The target is the COX assembly mitochondrial protein from Pucciniomycotina, possibly a single domain of it.

Target sequence: METLSRREEEVLRKSLKSDALKTCDPVVRDFAQCTEGRTVSIVWTCRKPLRAMQDCLRIHMSQDVVDQAKVDFLARRKASAQGAQPVISQAQMPSA

Starting nanobody, numbered sequentially along the chain: EVQLVESGGGLVQAGGSLRLSCVASGITISNSPLAWYRQPPGNERDWVATINGGRTIYADSVKGRFTVSRDNAKNTLYLQMNSLEPEDTATYYCWDLDNKIWGQGTLVTVSS

Co-folded model of the target and the binder:
Amino acid sequence: METLSRREEEVLRKSLKSDALKTCDPVVRDFAQCTEGRTVSIVWTCRKPLRAMQDCLRIHMSQDVVDQAKVDFLARRKASAQGAQPVISQAQMPSA
Amino acid sequence: EVQLVESGGGLVQAGGSLRLSCVASGITISNSPLAWYRQPPGNERDWVATINGGRTIYADSVKGRFTVSRDNAKNTLYLQMNSLEPEDTATYYCWDLDNKIWGQGTLVTVSS
């Protein structure tokens, strides 16, 4: 079965969030710069840089990106298990 | 020293194709997360596409028409642009996610 553990999913989601913030940094900065010194109507006045930032972040947090990352993670885990673990000594321990 | 140099821009008719190149130095393309950005004349810059490890991610406006690839031997990132539309007119830039470095940009003009 191709599923991630809770810990694996947590690590993956943190990684994707970090990647999104790095990838979208230019448009996040553009929005932040537009908001400098403004207290009213930021959403309207900074509408274009806001949209650019939102579109970038939305795509990087989308279910499609998460699904692709899960597929990639599972492929790497499967390859590692097939090449890296010749013996599983814990499987031979007697049960109590 | 990290450097990114874009090239391949020019004038193209709507429906045409163009391939942009981003030659890197000071980093190894295969190990580096990179993105393409564009800035239309007189407008804010927009994210276009990202390549990070084995993942490629595209903005909705270009998905299905643009493809990112790399040539590790030449340390070069490519952006293949097909079915170009006038809305794709912009200066296109590489962005290095980790080092936060831009290239100089290459202008693409799509005429109708």

All structures and outcomes here are computational predictions, and none comes from an assay.

Mutant W95E — predicted effect: strongly unfavorable for binding. In the starting design, W95 of CDR3 lies against the target's P26 and hydrogen bonds to its backbone at K22. With glutamate there, the complex cannot be modelled reliably. A small, charged side chain is probably a poor substitute for a broad ring resting on proline.

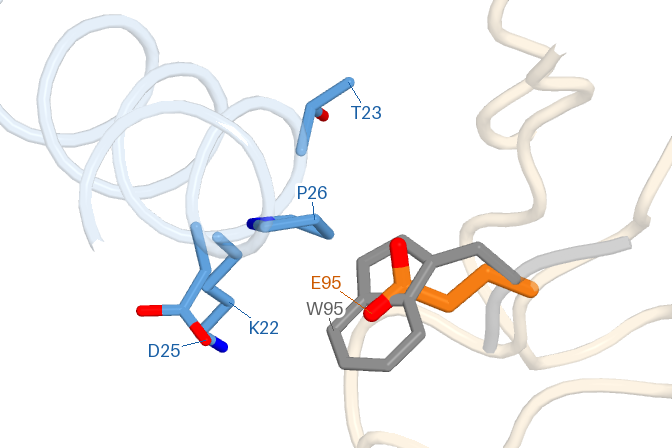
W95E overlaid on the starting pose near target K22, T23, D25 and P26, with the old side chain gray, the new one orange and target residues blue. Only one of the repeated predictions is pictured each time, with dashes for its possible hydrogen bonds; the discussion ignores those that don't recur across predictions.

In our computational screen, N52E with Y58V is predicted to weaken binding greatly. Both lie in CDR2, where N52 hydrogen bonds to the target's D19 and Y58 only grazes its I59. The mutant has no dependable binding geometry. Placing a carboxylate beside D19 could cause repulsion, but the two mutations are not tested separately.

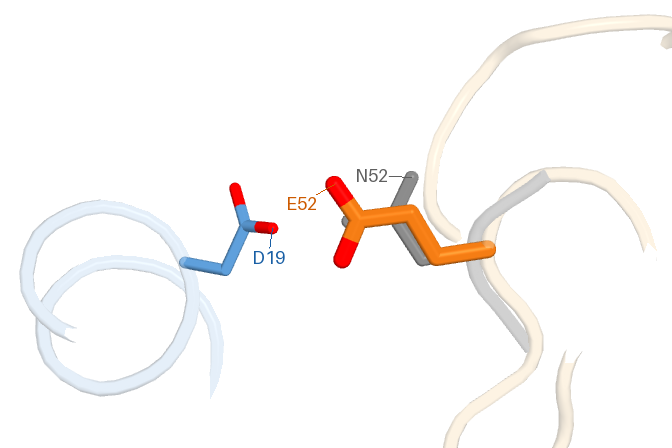
N52E overlaid on the starting pose, beside target D19.

In models of the complex, the T50F mutant binds far less favorably than the incumbent, which is still the starting design. T50 in CDR2 sits against the target's T23 and hydrogen bonds to its H60. Phenylalanine lacks the hydroxyl and is much bulkier, so lost bonding and crowding may both explain why no convincing complex emerges.

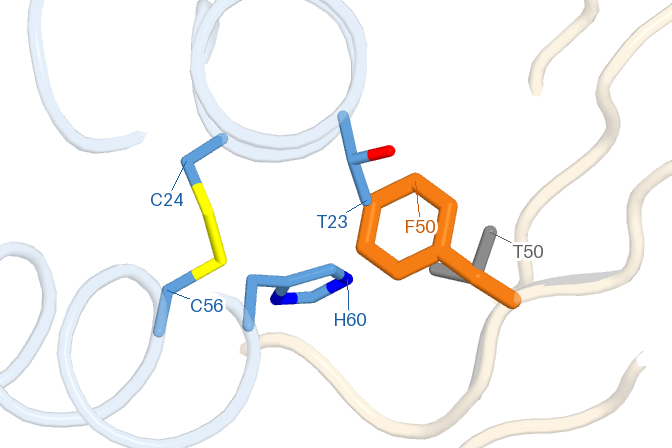
T50F overlaid on the starting pose, among target T23, C24, C56 and H60.

Versus the incumbent, R55H is expected to bind about equally well. R55 in CDR2 forms a salt bridge with the target's D19 and rests on its Q68 and A69. Histidine keeps Q68, gives up D19 and A69, and gains packing and a hydrogen bond at D72. The exchange seems roughly even, suggesting that this salt bridge is replaceable. The mutation is not kept.

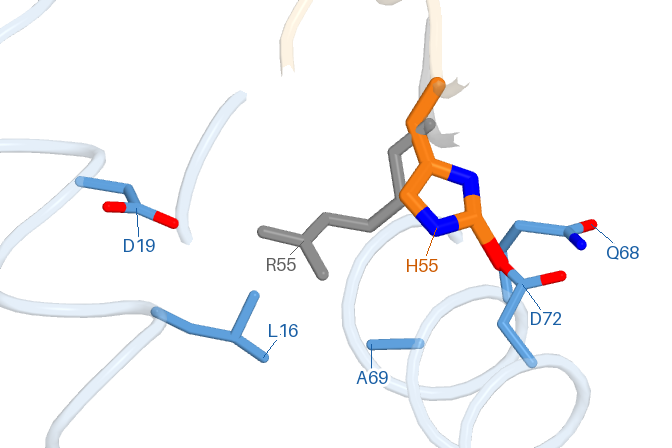
R55H with target L16, D19, Q68, A69 and D72.

The mutant combining N31T and R55Y is predicted to bind more strongly. Position 31 in CDR1 has no lasting contact with the target before or after. Y55 loses the salt bridge to the target's D19 but still lies on its Q68 and A69, a helical surface that may suit a flat ring. Tyrosine is the likelier contributor given its location, though neither mutation is isolated. Both carry forward in the new incumbent.

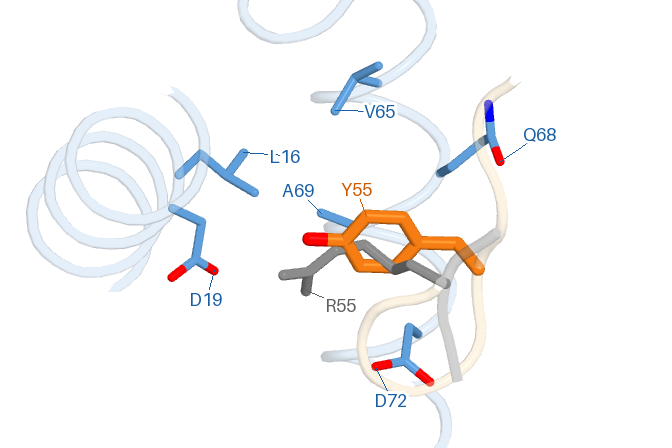
R55Y with target L16, D19, V65, Q68, A69 and D72.

Mutant L97Y — predicted effect: strongly unfavorable for binding. L97 in CDR3 nestles against the target's K22 and T23, whose side chains offer nonpolar carbon as well as polar groups. The tyrosine mutant cannot be placed on the target with confidence, perhaps because its long, rigid ring does not fit where leucine does.

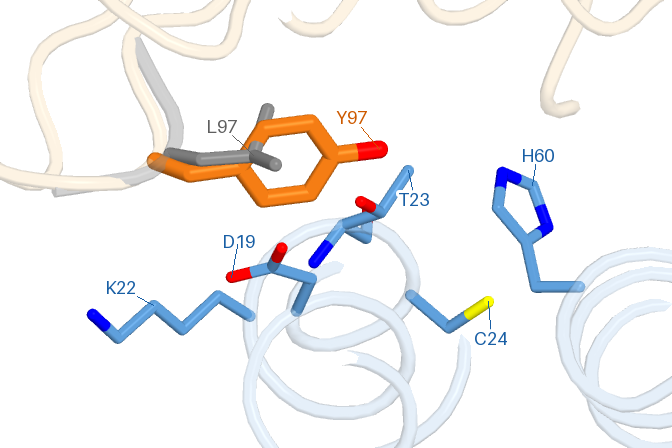
L97Y overlaid on the incumbent's pose, near target D19, K22, T23 and H60.

W95Y is predicted to weaken binding greatly. Tyrosine still covers the target's P26, but the hydrogen bond to the K22 backbone disappears, and the binder's Y55 loses contact with target A69. Taken with W95E, this suggests that an aromatic ring alone is not enough, and that the size of the indole or the placement of its NH matters.

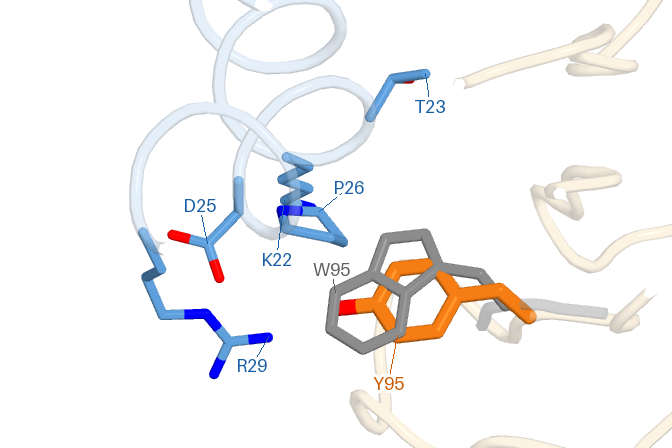
W95Y with target K22, T23, D25, P26 and R29.

In the modelled complex, the T56L mutant binds far less favorably than the incumbent. T56 in CDR2 only brushes the target's Q68, yet leucine leaves the nanobody without a reliable pose. The contacts do not explain so large a loss. Threonine may help to maintain the shape of the loop.

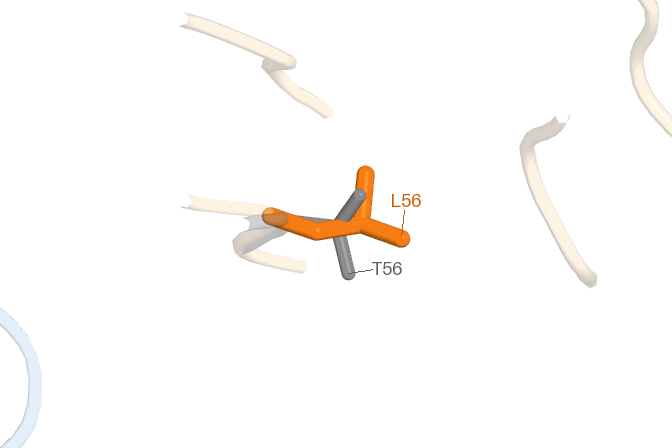
T56L overlaid on the incumbent's pose, with no target residue near enough to be drawn.

Versus the incumbent, D98W is expected to bind much worse. D98 in CDR3 forms a salt bridge with the target's K22. Tryptophan removes the negative charge and adds a large ring, and no trustworthy complex results. The lysine probably favors an acidic partner, although the added bulk could also be responsible.

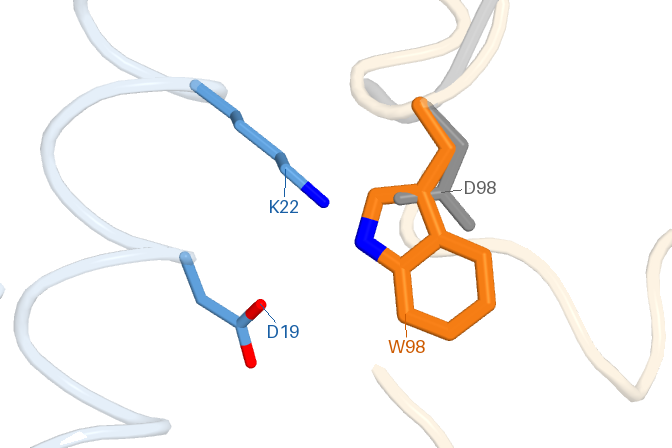
D98W overlaid on the incumbent's pose, near target D19 and K22.

The G54L mutant is predicted to bind less strongly. G54 in CDR2 makes only glancing contact with the target's D72, while leucine presses against it. The extra contact brings no benefit, plausibly because a purely nonpolar side chain shields a carboxylate from water without offering it a polar partner.

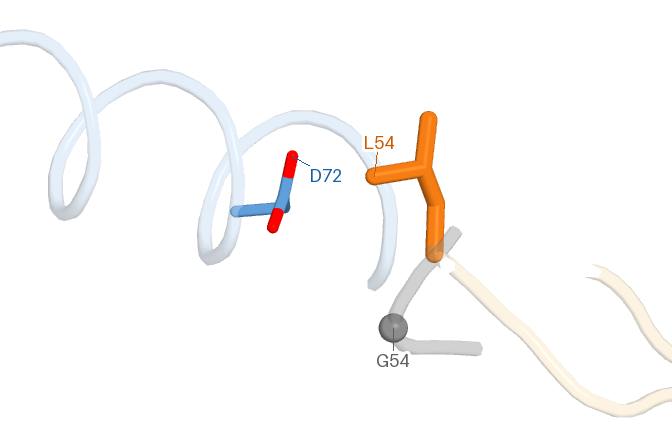
G54L beside target D72.

Mutant L97H with K100D — predicted effect: strongly unfavorable for binding. Both mutations are in CDR3. H97 keeps the leucine's contact with target K22 but loses T23. K100 only skims the target's D25, whereas D100 forms a salt bridge with its R29. The binder's W95 gains contact with T23 but loses its hydrogen bond to the K22 backbone. Disturbance around T23 may outweigh the new charge pair, though the separate effects are unknown.

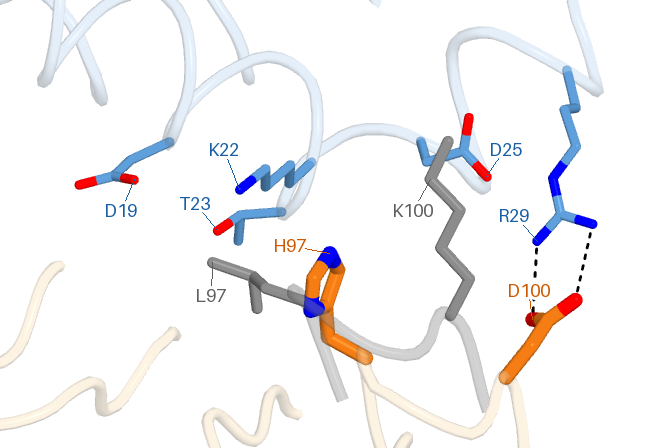
L97H and K100D with target D19, K22, T23, D25 and R29.

In our computational screen, G54R is predicted to strengthen binding. Arginine lies along the target's D72, hydrogen bonds to its S15 and forms a salt bridge with its D19. The binder's Y55 exchanges target A69 for L16 and V65, and T56 gains a backbone hydrogen bond to target Q68. In return, N52 loses its hydrogen bond to D19 and Y37 its contact with target V27. Set against G54L, this suggests that the acidic patch rewards reach and positive charge more than bulk. G54R joins the incumbent.

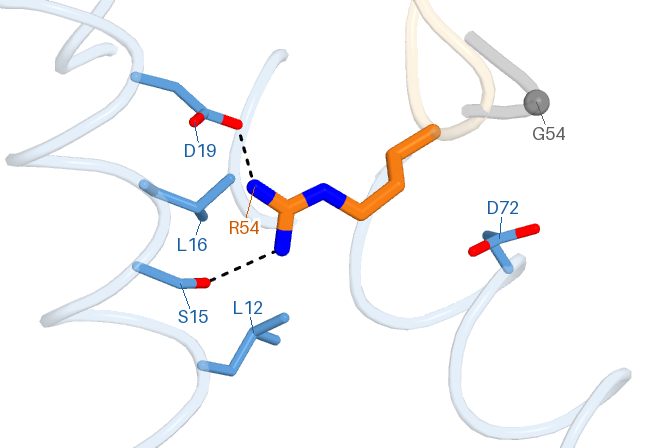
G54R with target L12, S15, L16, D19 and D72.

In models of the complex, the Y55I mutant binds far less favorably than the incumbent. Y55 now spans the target's L16, V65 and Q68, and with isoleucine no credible arrangement is found. Hydrophobicity alone seems insufficient. Arginine, histidine and tyrosine, each tolerated here in an earlier design, all carry a flat group with a polar edge, which the short, branched isoleucine lacks.

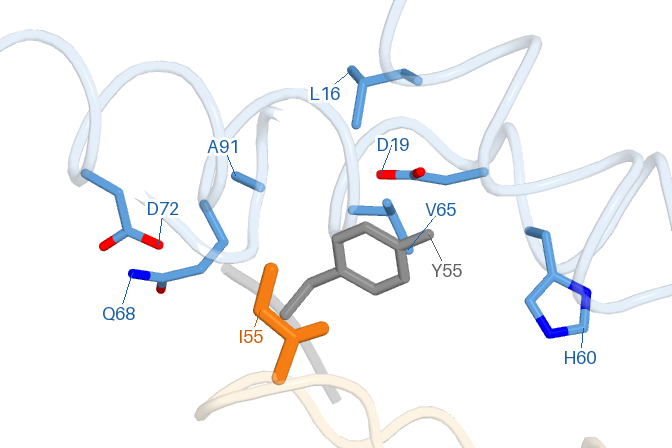
Y55I with target L16, D19, H60, V65, Q68 and D72.

Versus the incumbent, L97I is expected to bind better. Isoleucine touches the same target residues as leucine, K22 and T23, and the only other change is that the binder's T50 packs less against target H60. The contacts therefore do not account for the gain. Branching closer to the backbone may improve the fit or steady CDR3. L97I is carried into the incumbent.

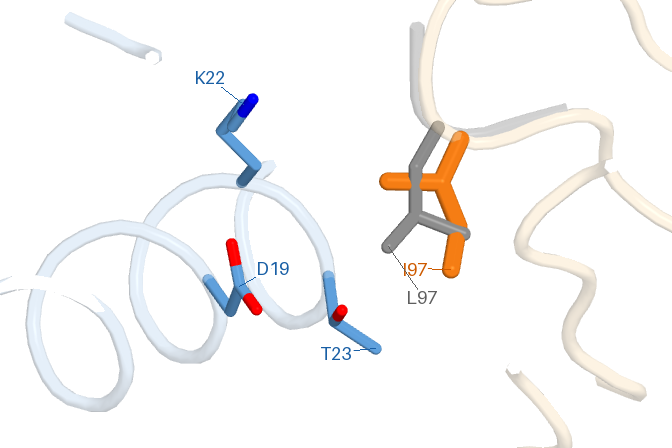
L97I with target D19, K22 and T23.

The mutant combining T56I and I57S is predicted to bind much less strongly. In the incumbent's CDR2, T56 has a backbone hydrogen bond to the target's Q68, and I57 rests on its I59, H60 and V65. In the mutant the nanobody shifts position. I56 only grazes I59 and H60, while S57 keeps I59 and hydrogen bonds to H60 but loses V65. The binder's R54 leaves target S15 and D19 for a hydrogen bond to Q68, and N43 loses its hydrogen bond to target K48. Shrinking I57 may remove a hydrophobic anchor, but T56L was also poorly tolerated, so either mutation could be responsible.

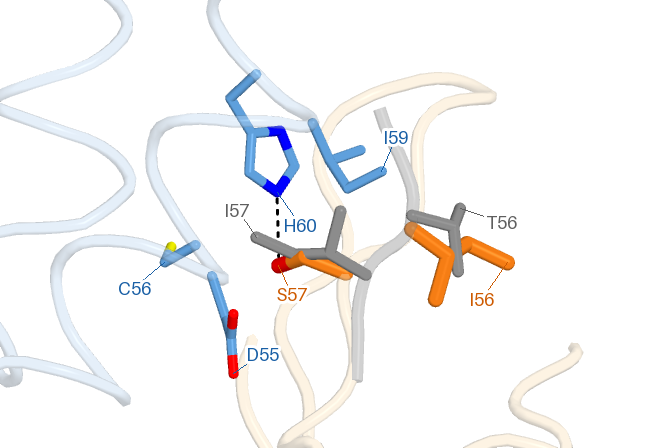
T56I and I57S, with the previous binder overlaid on the new pose, near target D55, C56, I59 and H60.

Mutant R54H with Y55H — predicted effect: strongly unfavorable for binding. These CDR2 mutations replace the arginine that reaches the target's S15, D19 and D72 and the tyrosine that covers its L16, V65 and Q68. No reliable complex is predicted. Histidine is shorter than either and mostly uncharged, so it probably reproduces neither role. It was tolerated at position 55 earlier, but in a different background, which leaves the blame undivided.

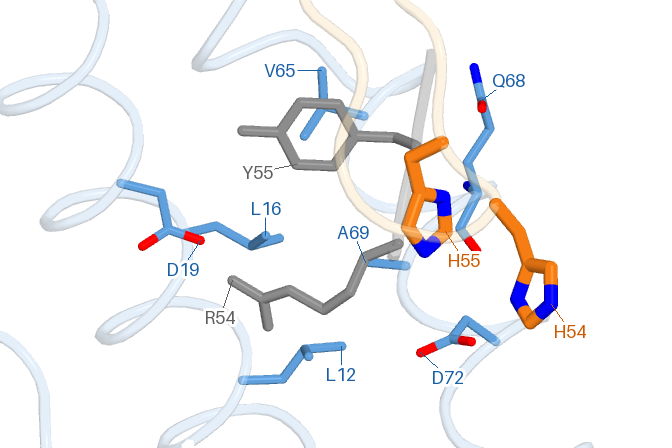
R54H and Y55H overlaid on the incumbent's pose, near target L16, D19, V65, Q68 and D72.

The best design overall carries N31T, G54R, R55Y and L97I. It is predicted to bind far better than the starting nanobody, and its interface is modelled with confidence.

Final sequence: EVQLVESGGGLVQAGGSLRLSCVASGITISTSPLAWYRQPPGNERDWVATINGRYTIYADSVKGRFTVSRDNAKNTLYLQMNSLEPEDTATYYCWDIDNKIWGQGTLVTVSS

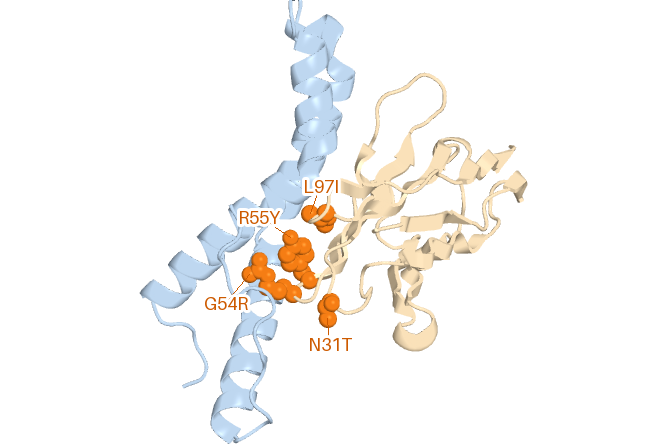
The whole final complex, with the target pale blue, the binder pale orange and the side chains that differ from the start as orange spheres.

Against this helical target, the predictions favor a CDR2 that combines charge with close packing. Binder position 54 does best with a long, positive side chain that reaches the target's S15, D19 and D72, and position 55 with tyrosine across its L16, V65 and Q68. Threonine is favored at 50, where it hydrogen bonds to target H60, and at 56. I57 supplies hydrophobic contact with target I59, H60 and V65, though it was never changed alone.

In CDR3, the predictions favor tryptophan at 95 over the target's P26 and a compact aliphatic residue at 97 against its K22 and T23, with isoleucine ahead of leucine. Aspartate is preferred to tryptophan at 98. Neither its salt bridge nor the W95 hydrogen bond to K22 appears in the final model, so those bonds may not be the whole reason for these preferences.

The framework supplies further contacts that no mutant tests directly. The binder's Y37 and W102 lie on target P26, and its W47 covers target C56, I59 and H60. Binder R45 and D60 form salt bridges with target D30 and R58, respectively, while N43 and E44 meet target K48.

The predictions disfavor the bulky aromatics tried at binder positions 50, 97 and 98, the replacement of W95, and aliphatic side chains at 54, 55 and 56. An acid at 52, facing the target's D19, is also suspect. A new salt bridge or added contact does not by itself improve predicted binding, especially when the surrounding interactions are disturbed.